# Reading a nanobody interface on the Sin1 CRIM domain, swap by swap

The target was the CRIM domain of Schizosaccharomyces pombe Sin1, a subunit of target of rapamycin complex 2: TSALRALLEHKENSSQNGPLAENFATFSGHAESNALRLNIYFPSSESPSKPLFVELRKNVLVSEAIGYILLQYVNQQLVPPIEDEAQNPNYWNLRIVEDDGELDEDFPALDRVGPLSKFGFDAFALVKATPAQIKENQ

The starting binder was a 118-residue nanobody: EVQLVESGGGLVQPGGSLTLSCAASGSTSGLNLWAWYRQAPGKKRELVAGIIGPDSYYYADSVKGRFTISRDNAKNSVYLQMNSLRAEDTAVYYCAVRPAGPSSKKHWGQGTLVTVSS

The two are predicted to dock like this:
Amino acid sequence: TSALRALLEHKENSSQNGPLAENFATFSGHAESNALRLNIYFPSSESPSKPLFVELRKNVLVSEAIGYILLQYVNQQLVPPIEDEAQNPNYWNLRIVEDDGELDEDFPALDRVGPLSKFGFDAFALVKATPAQIKENQ
Amino acid sequence: EVQLVESGGGLVQPGGSLTLSCAASGSTSGLNLWAWYRQAPGKKRELVAGIIGPDSYYYADSVKGRFTISRDNAKNSVYLQMNSLRAEDTAVYYCAVRPAGPSSKKHWGQGTLVTVSS
Repeated sequence: TSALRALLEHKENSSQNGPLAENFATFSGHAESNALRLNIYFPSSESPSKPLFVELRKNVLVSEAIGYILLQYVNQQLVPPIEDEAQNPNYWNLRIVEDDGELDEDFPALDRVGPLSKFGFDAFALVKATPAQIKENQ
Repeated sequence: EVQLVESGGGLVQPGGSLTLSCAASGSTSGLNLWAWYRQAPGKKRELVAGIIGPDSYYYADSVKGRFTISRDNAKNSVYLQMNSLRAEDTAVYYCAVRPAGPSSKKHWGQGTLVTVSS
């Protein structure tokens, strides 16, 4: 039973105290009246047309939002699971979406260093960065 | 219902300048994306320049430093200043706008022709 308890504590710590949570849970807007309330689409998921509702602090940067969104993907156990290496905000970008959640293919990924709120949209997509983009994001 | 009217296109020599204008009318409350696209003969329509929200500006690499997009909210208008024009800038230029929020679609103008030729 001690081995089982250690395994459960490890699983609990990995999902609650992992690197994503340590770095990004602080950006939650859950208790804030002026939070950004967003629908996030995941084109690489098994349900690309089904958004995840997230709440973020008003002043969050795009890069910080990406980390928080990744945390929500992992915590909600969306499929397919993101491999450990890709549980890194630099492996992802945010992009604007059309009215049905499809990517706006004409506009590039959002600038990561600006506040997300300046764009004025309430929906985005989290998309995989290309190898070149991963290098630029570091 | 948003209606868009582009103007300012024409024939211009290489190295010359033009200003395109796009005026929006109708249900213009909440427009949050303003863009110019272009389509050259035989090619796909491409984004030239855009504004999202109050101050997020985008330019195609091929026009950076030569073209400037700007917006006049009081007139519900967006402009494209095109300098140092080249033959490859020849295209029909389209204005597009989109309201804020996830349920909106882009609205398109009918286009204005720009020809850059000696």

The site combined a hydrophobic patch (target I96, F107, P108, F119 and F121) with an acidic stretch (target E98, D99, D104 and D106). The binder's CDR1 and CDR2 covered the patch, while CDR3 and the framework met the acids. Numbering is sequential along each chain and follows no antibody scheme.

Every structure and binding effect here was computed, not measured. Each variant was compared with the template, meaning the best design up to that point.

## N32S/W34Y/S103D

Binder N32 hydrogen-bonded to the backbone of target F119, W34 had no steady contact, and S103 grazed target D99. Together, the swaps improved predicted affinity, and this variant became the template.

S32 kept the hydrogen bond and also rested against target F121, while binder A100 and G101 engaged target G120. A better-seated CDR3 may explain the gain, though no single swap can be credited.

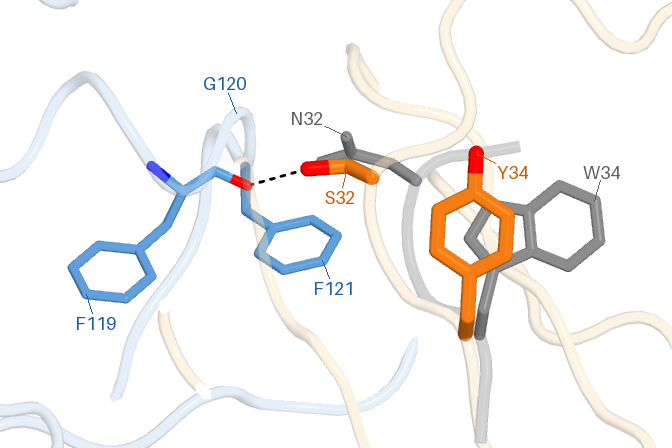
N32S and W34Y near target F119, G120 and F121, with old side chains gray, new ones orange and target residues blue. Dashes in these pictures mark polar contacts in a single prediction; the text goes by what most predictions agree on, which may be fewer bonds.

## S32N/S56V/R98Q

Binder S32 contacted target F119 and F121, S56 brushed target K118 and F119, and R98 bonded to the target V97 backbone while touching F121. The variant was predicted to bind more strongly and replaced the template.

N32 added contact with target G120, V56 packed against target K118 and F119, and Q98 kept both of arginine's contacts. Valine plausibly suited the nonpolar surface, and the backbone bond at position 98 needed no positive charge.

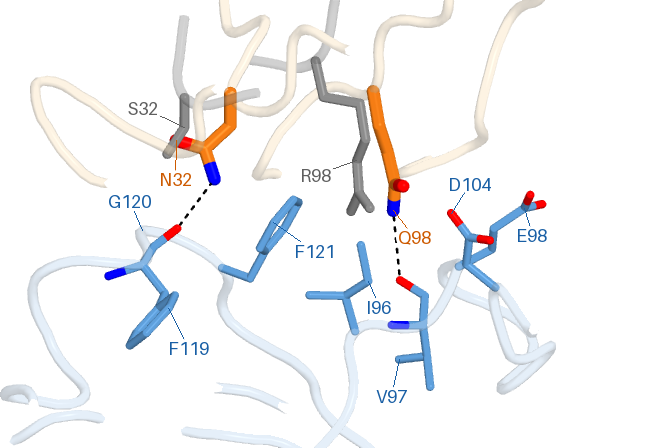
R98Q and S32N among target V97, F119, G120 and F121.

## P54A/Y57T/K105R

Binder P54 skimmed target K118, Y57 had no regular partner, and K105 formed a salt bridge with target D100. With these swaps, computed binding came out about equal, so the template stayed.

R105 paired with target D99 instead, probably an even trade of one acid for its neighbor. The two CDR2 positions remained peripheral.

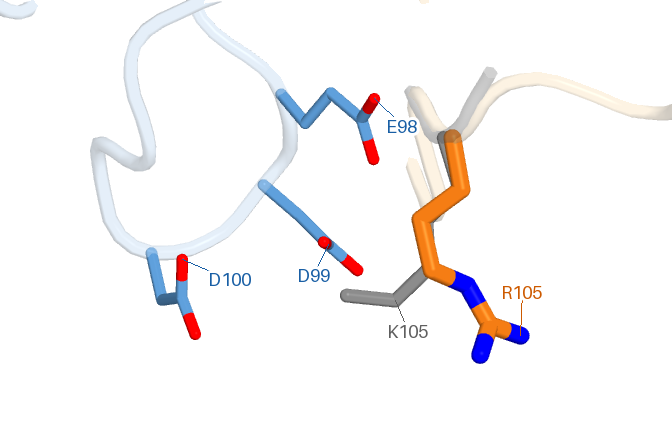
K105R beside target E98, D99 and D100.

## P99H/P102I/D103G

In CDR3, P99 lightly touched target F121, P102 grazed target D99, and D103 made a backbone hydrogen bond to that same acid. The binder bearing these swaps underperformed the template in the prediction.

I102 reached target N39 and A123, but G103 lost the hydrogen bond. Removing two prolines while adding a glycine may also have made the loop costlier to order.

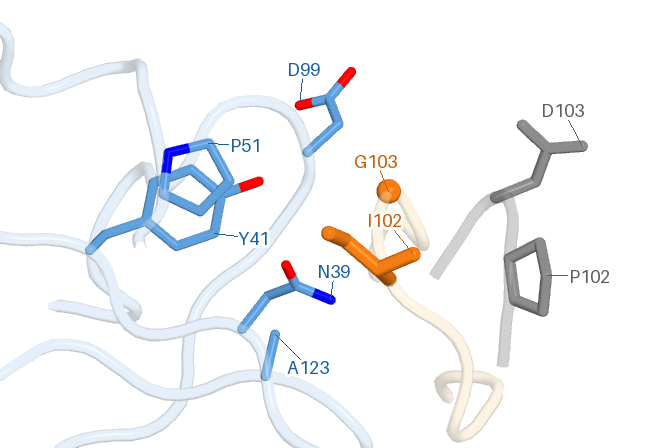
P102I and D103G near target N39, D99 and A123, with the old binder laid onto the new pose.

## N32Q/A100Q/S104M

Binder N32 bonded to the target F119 backbone, A100 hovered by target G120 to D122, and S104 paired backbone to backbone with target D99. Introducing the swaps compromised modelled affinity.

Q100 gained a bond to target G120, and M104 lay against target E98 and A123, but positions 32 and 104 both lost their hydrogen bonds. The longer side chains may have disturbed the alignment of the loops with the target backbone.

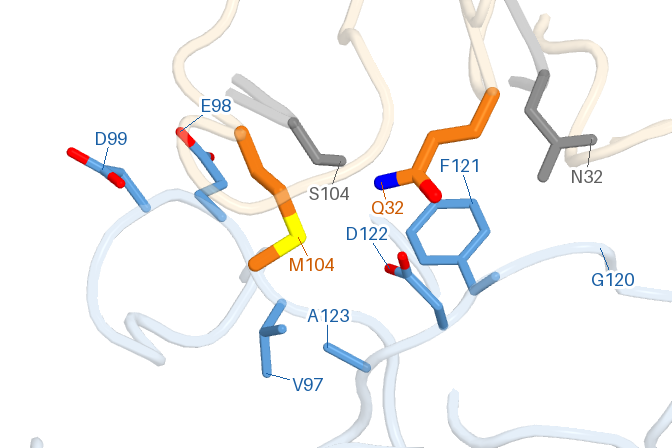
S104M and N32Q with target E98, D99, F121 and A123.

## V56S/Q98R/D103S

Binder V56 covered target K118 and F119, Q98 contacted target V97 and F121, and D103 sat near the like-charged target D99. This variant was expected to bind far more weakly than the template.

The new contacts looked attractive: R98 formed a salt bridge with target D104, and S103 bonded along the target V97 to D99 strand. However, S56 lost its contact with target K118, and binder S104 lost its backbone pairing with target D99. A shifted CDR3 may have cost more than the new bonds returned.

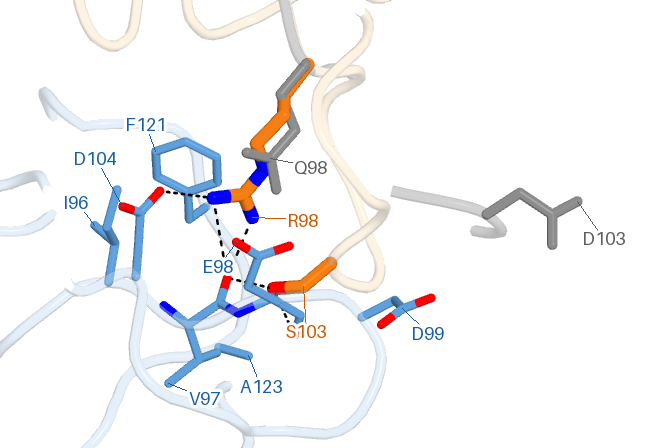
D103S and Q98R near target V97, E98, D99 and D104, with the old binder superposed on the new pose.

## N32L/A100L/K106H

Binder N32 and A100 lay around target G120 and F121, while K106 made a salt bridge with target D104. With the swaps, predicted binding came out far weaker.

Both leucines found packing, although L32 could not keep the bond to target F119. H106 hydrogen-bonded to target D104 without a salt bridge. Histidine is mostly uncharged at neutral pH, so lost charge pairing was a likely contributor.

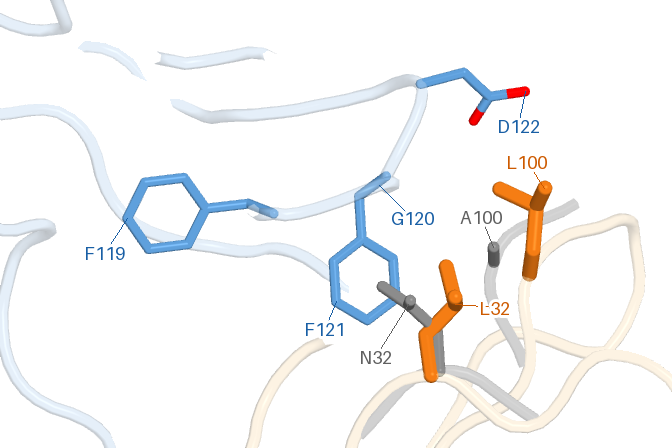
N32L and A100L against target F119, G120, F121 and D122.

## Y58V/G101H/K105R

Binder Y58 rested on target P108, G101 brushed target D122, and K105 paired with target D100. In the model, the resulting binder performed like the template, which was kept.

V58 only skimmed target F107 and P108, and R105 made no salt bridge, but H101 hydrogen-bonded to target D122. Small losses and gains may have cancelled.

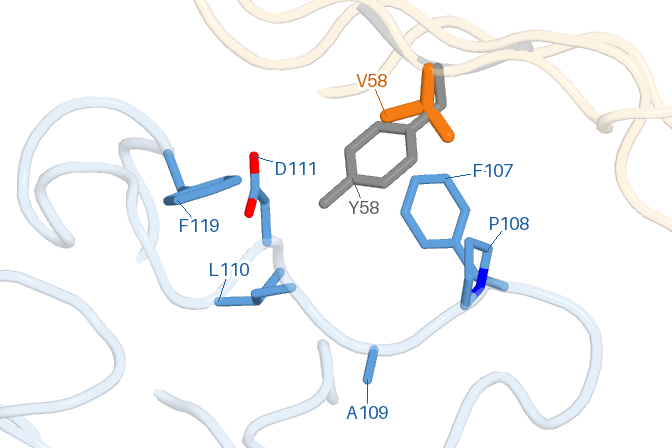
Y58V beside target F107 and P108.

## N32L/D103Y/K105Y

These swaps replaced binder residues with polar links to target F119, D99 and D100, respectively. Predicted affinity was conserved, and the template stood.

L32 again packed without a hydrogen bond, Y103 kept the backbone bond, and Y105 spread across target E98 to D100. Unless the tyrosines compensated, this suggests that A100L or K106H drove the earlier large drop involving N32L.

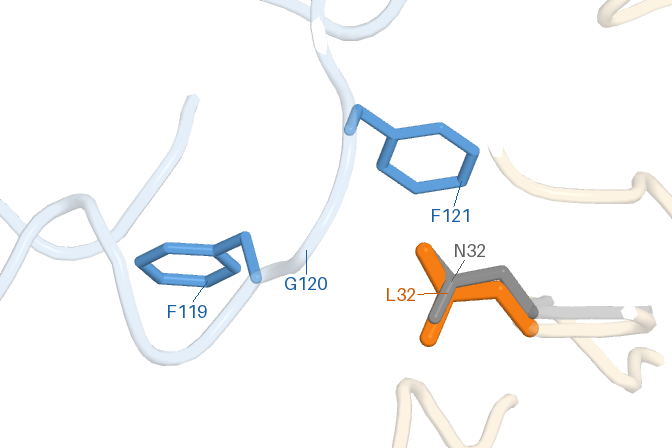
N32L next to target F119, G120 and F121.

## V56L/Y58G/P102Q

Binder V56 sat on target K118 and F119, Y58 on target P108, and P102 just reached target D99. The variant was predicted to bind more weakly than the template.

L56 kept valine's partners and Q102 stayed marginal, while G58 lost steady contact altogether. Since valine had been tolerated at 58, removing the whole side chain, or loosening the backbone there, seemed the likelier cost.

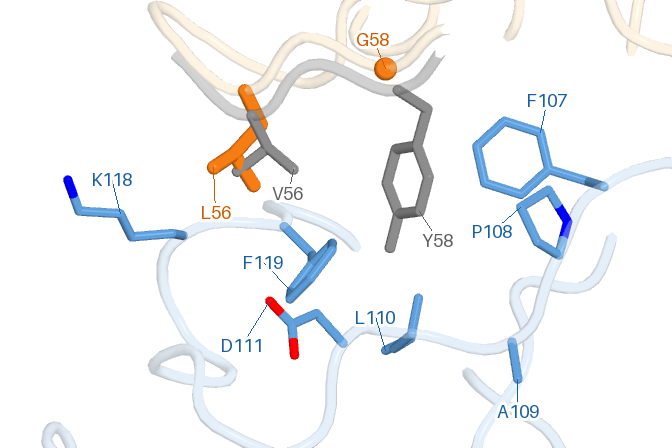
V56L and Y58G with target F107, P108, K118 and F119.

## P54Y/V56L/A100S

Binder P54 and V56 faced target K118, with only V56 packed closely, and A100 grazed the target G120 loop. With these swaps, computed binding was about equal, leaving the template in place.

L56 again covered target K118 and F119, Y54 found no steady partner, and S100 remained marginal. Extra bulk at this edge of CDR2 apparently added little.

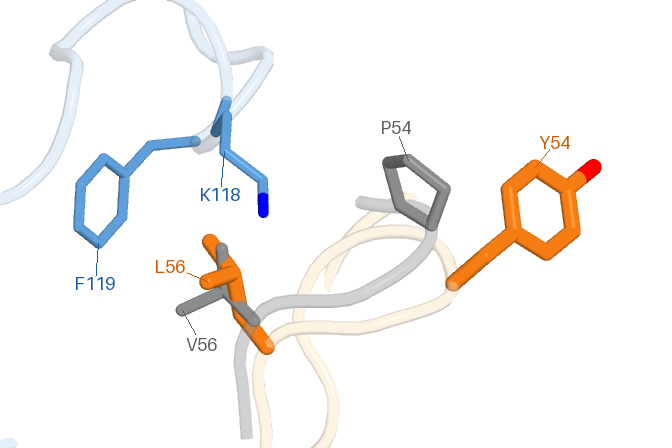
V56L and P54Y near target K118 and F119.

## N32I/Y58V/P99S/K106Y

Binder N32 bonded to target F119, Y58 touched target P108, P99 skimmed target F121, and K106 paired with target D104. The binder bearing all four swaps fell far below the template in predicted binding.

No reliable pose emerged, so contacts cannot explain the result. It was, however, another large loss that involved removing binder K106.

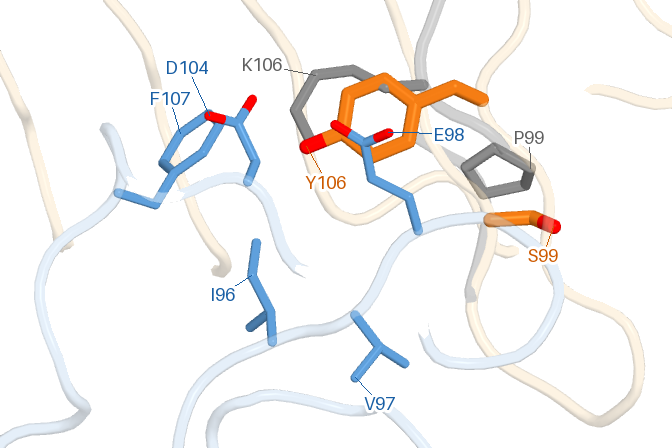
K106Y and P99S shown with target V97, E98, D104 and F107.

## Y34W/P54A/P99Y/K105R

Binder Y34 had no steady contact, P54 and P99 brushed target K118 and F121 respectively, and K105 bridged to target D100. The swaps slightly improved predicted affinity, and this variant became the template.

None of the new residues made close contact. Elsewhere, binder L33 packed against target F121, L47 met target D106, and K106 gained a salt bridge with target E98. The small benefit was probably indirect, through loop shape.

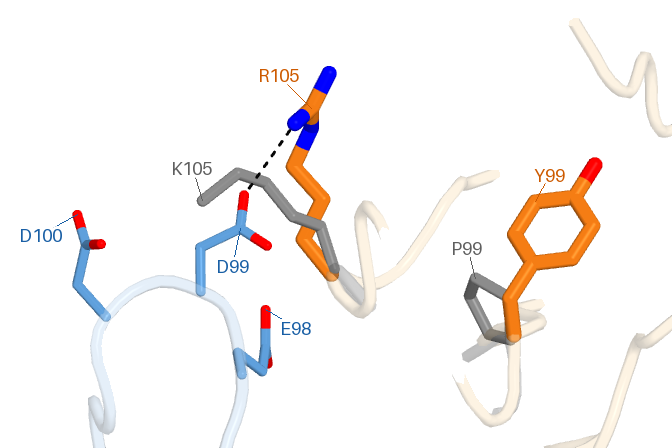
K105R and P99Y with target E98, D99 and D100.

## V56S/Q98M/R105K

Binder V56 covered target K118 and F119, Q98 bonded to target V97, and R105 grazed target E98 and D99. Binding was expected to be on par with the template, which was retained.

S56 still touched target F119, and M98 packed against target E98 and F121 without the hydrogen bond. Neither valine nor that bond appeared essential, pointing toward Q98R or D103S in the earlier large drop involving V56S.

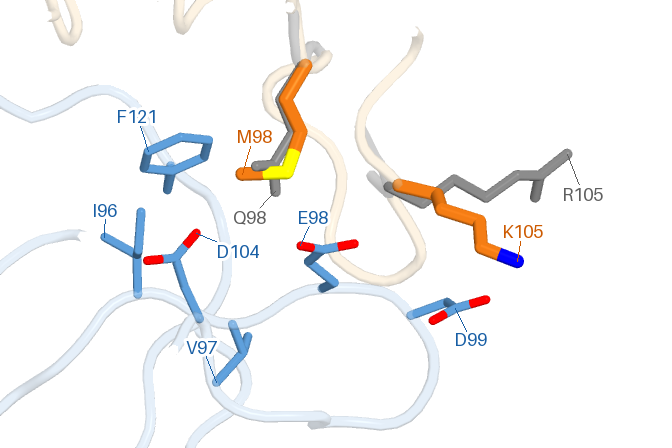
Q98M and R105K near target V97, E98, D99 and F121.

## N32S/Y58K/Q98R/A100S

Binder N32, Q98 and A100 bonded to the backbones of target F119, V97 and D122, respectively, and Y58 covered target F107 and P108. With the swaps, modelled binding came out far weaker.

S32 switched its bond to target G120, K58 kept tyrosine's partners, and S100 lost its backbone pairing. As before, R98 bridged to target D104 while binder S104 lost its pairing with target D99. The repeat suggests arginine favored a poorer CDR3 arrangement, although R98 and that pairing had coexisted in the starting design.

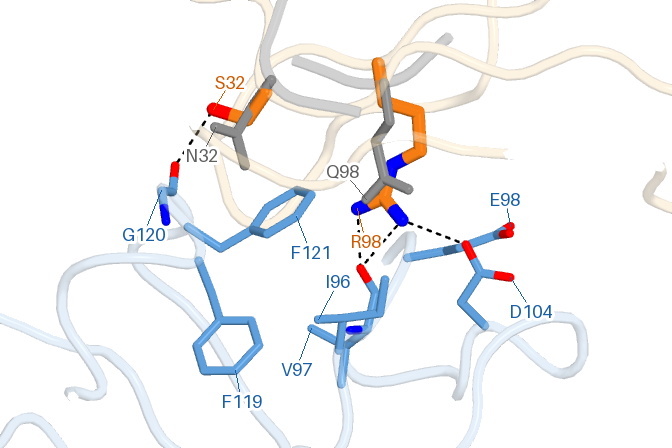
Q98R and N32S among target V97, D104, G120 and F121.

## Q98M/Y99P/R105K

Binder Q98 contacted target V97 and F121, while Y99 and R105 touched the target only lightly. This binder slightly underperformed the template in the prediction.

M98 again exchanged the hydrogen bond for packing. Because Q98M/R105K had been tolerated alongside V56S, tyrosine at 99 may have offered modest loop support, though its target contacts showed no reason.

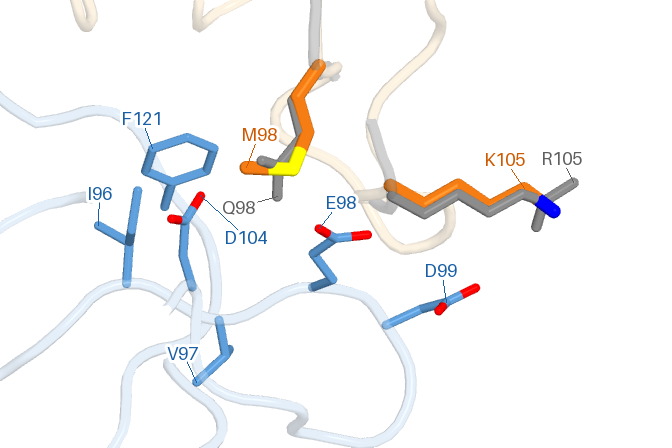
Q98M and R105K beside target V97, E98, D99 and F121.

## N32H/I52W/A100R

Binder I52 nestled among target F107, F119 and F121, with N32 and A100 bonded to nearby target backbone. Introducing the swaps severely compromised predicted affinity.

There was no trustworthy pose to interpret. Tryptophan may have been too large for the space between the phenylalanines, but the other two swaps also added bulk.

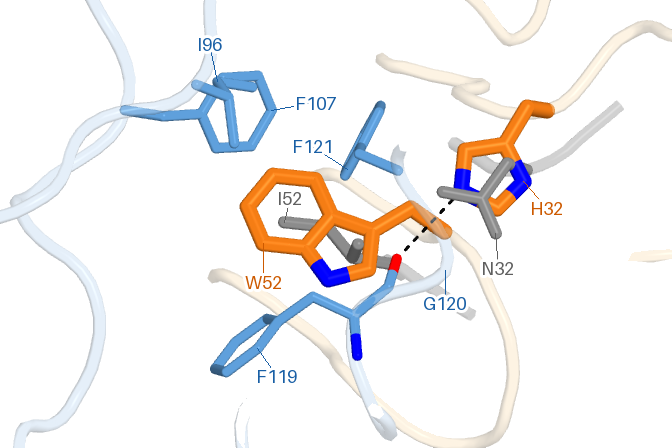
I52W and N32H shown with target I96, F107, F119 and F121.

## The final design and what this target wants

The top-ranked design was the Y34W/P54A/P99Y/K105R variant: EVQLVESGGGLVQPGGSLTLSCAASGSTSGLNLWAWYRQAPGKKRELVAGIIGADVYYYADSVKGRFTISRDNAKNSVYLQMNSLRAEDTAVYYCAVQYAGPDSRKHWGQGTLVTVSS

It differed from the start by P54A/S56V/R98Q/P99Y/S103D/K105R, since positions 32 and 34 had returned to their original residues. Its predicted binding was far better than the start's, with a confidently modelled interface.

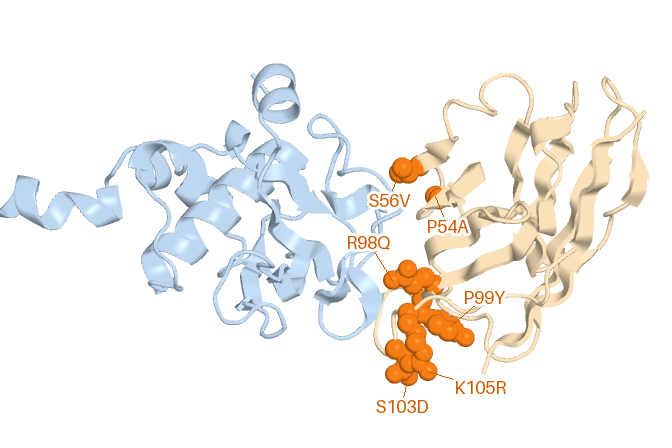
The final complex, with the target pale blue, the binder pale orange and side chains that differ from the start as orange spheres.

Because swaps always came in groups, the preferences at single positions are inferences. Over the target's phenylalanine patch, the predictions favored medium-sized aliphatic side chains at binder L33, L47 and I52, with V56 and Y58 at the rim. Position 56 also tolerated leucine or serine. Binder N32 combined packing with a bond to the target F119 backbone, though serine and leucine worked in some combinations.

Along the acidic stretch, the predictions favored binder K106 paired with target D104 and E98, and framework Y37 against target D106. They also favored a CDR3 shape that let binder S104 and A100 pair with the backbones of target D99 and D122. Binder position 98 did best uncharged, as glutamine or possibly methionine, while 54 and 105 were permissive.

The predictions argued against arginine at binder 98, replacing K106, a large aromatic at 52, glycine at 58, and swaps that loosened CDR3 or broke its backbone pairing. Even on this acidic surface, an extra salt bridge did not guarantee better predicted binding.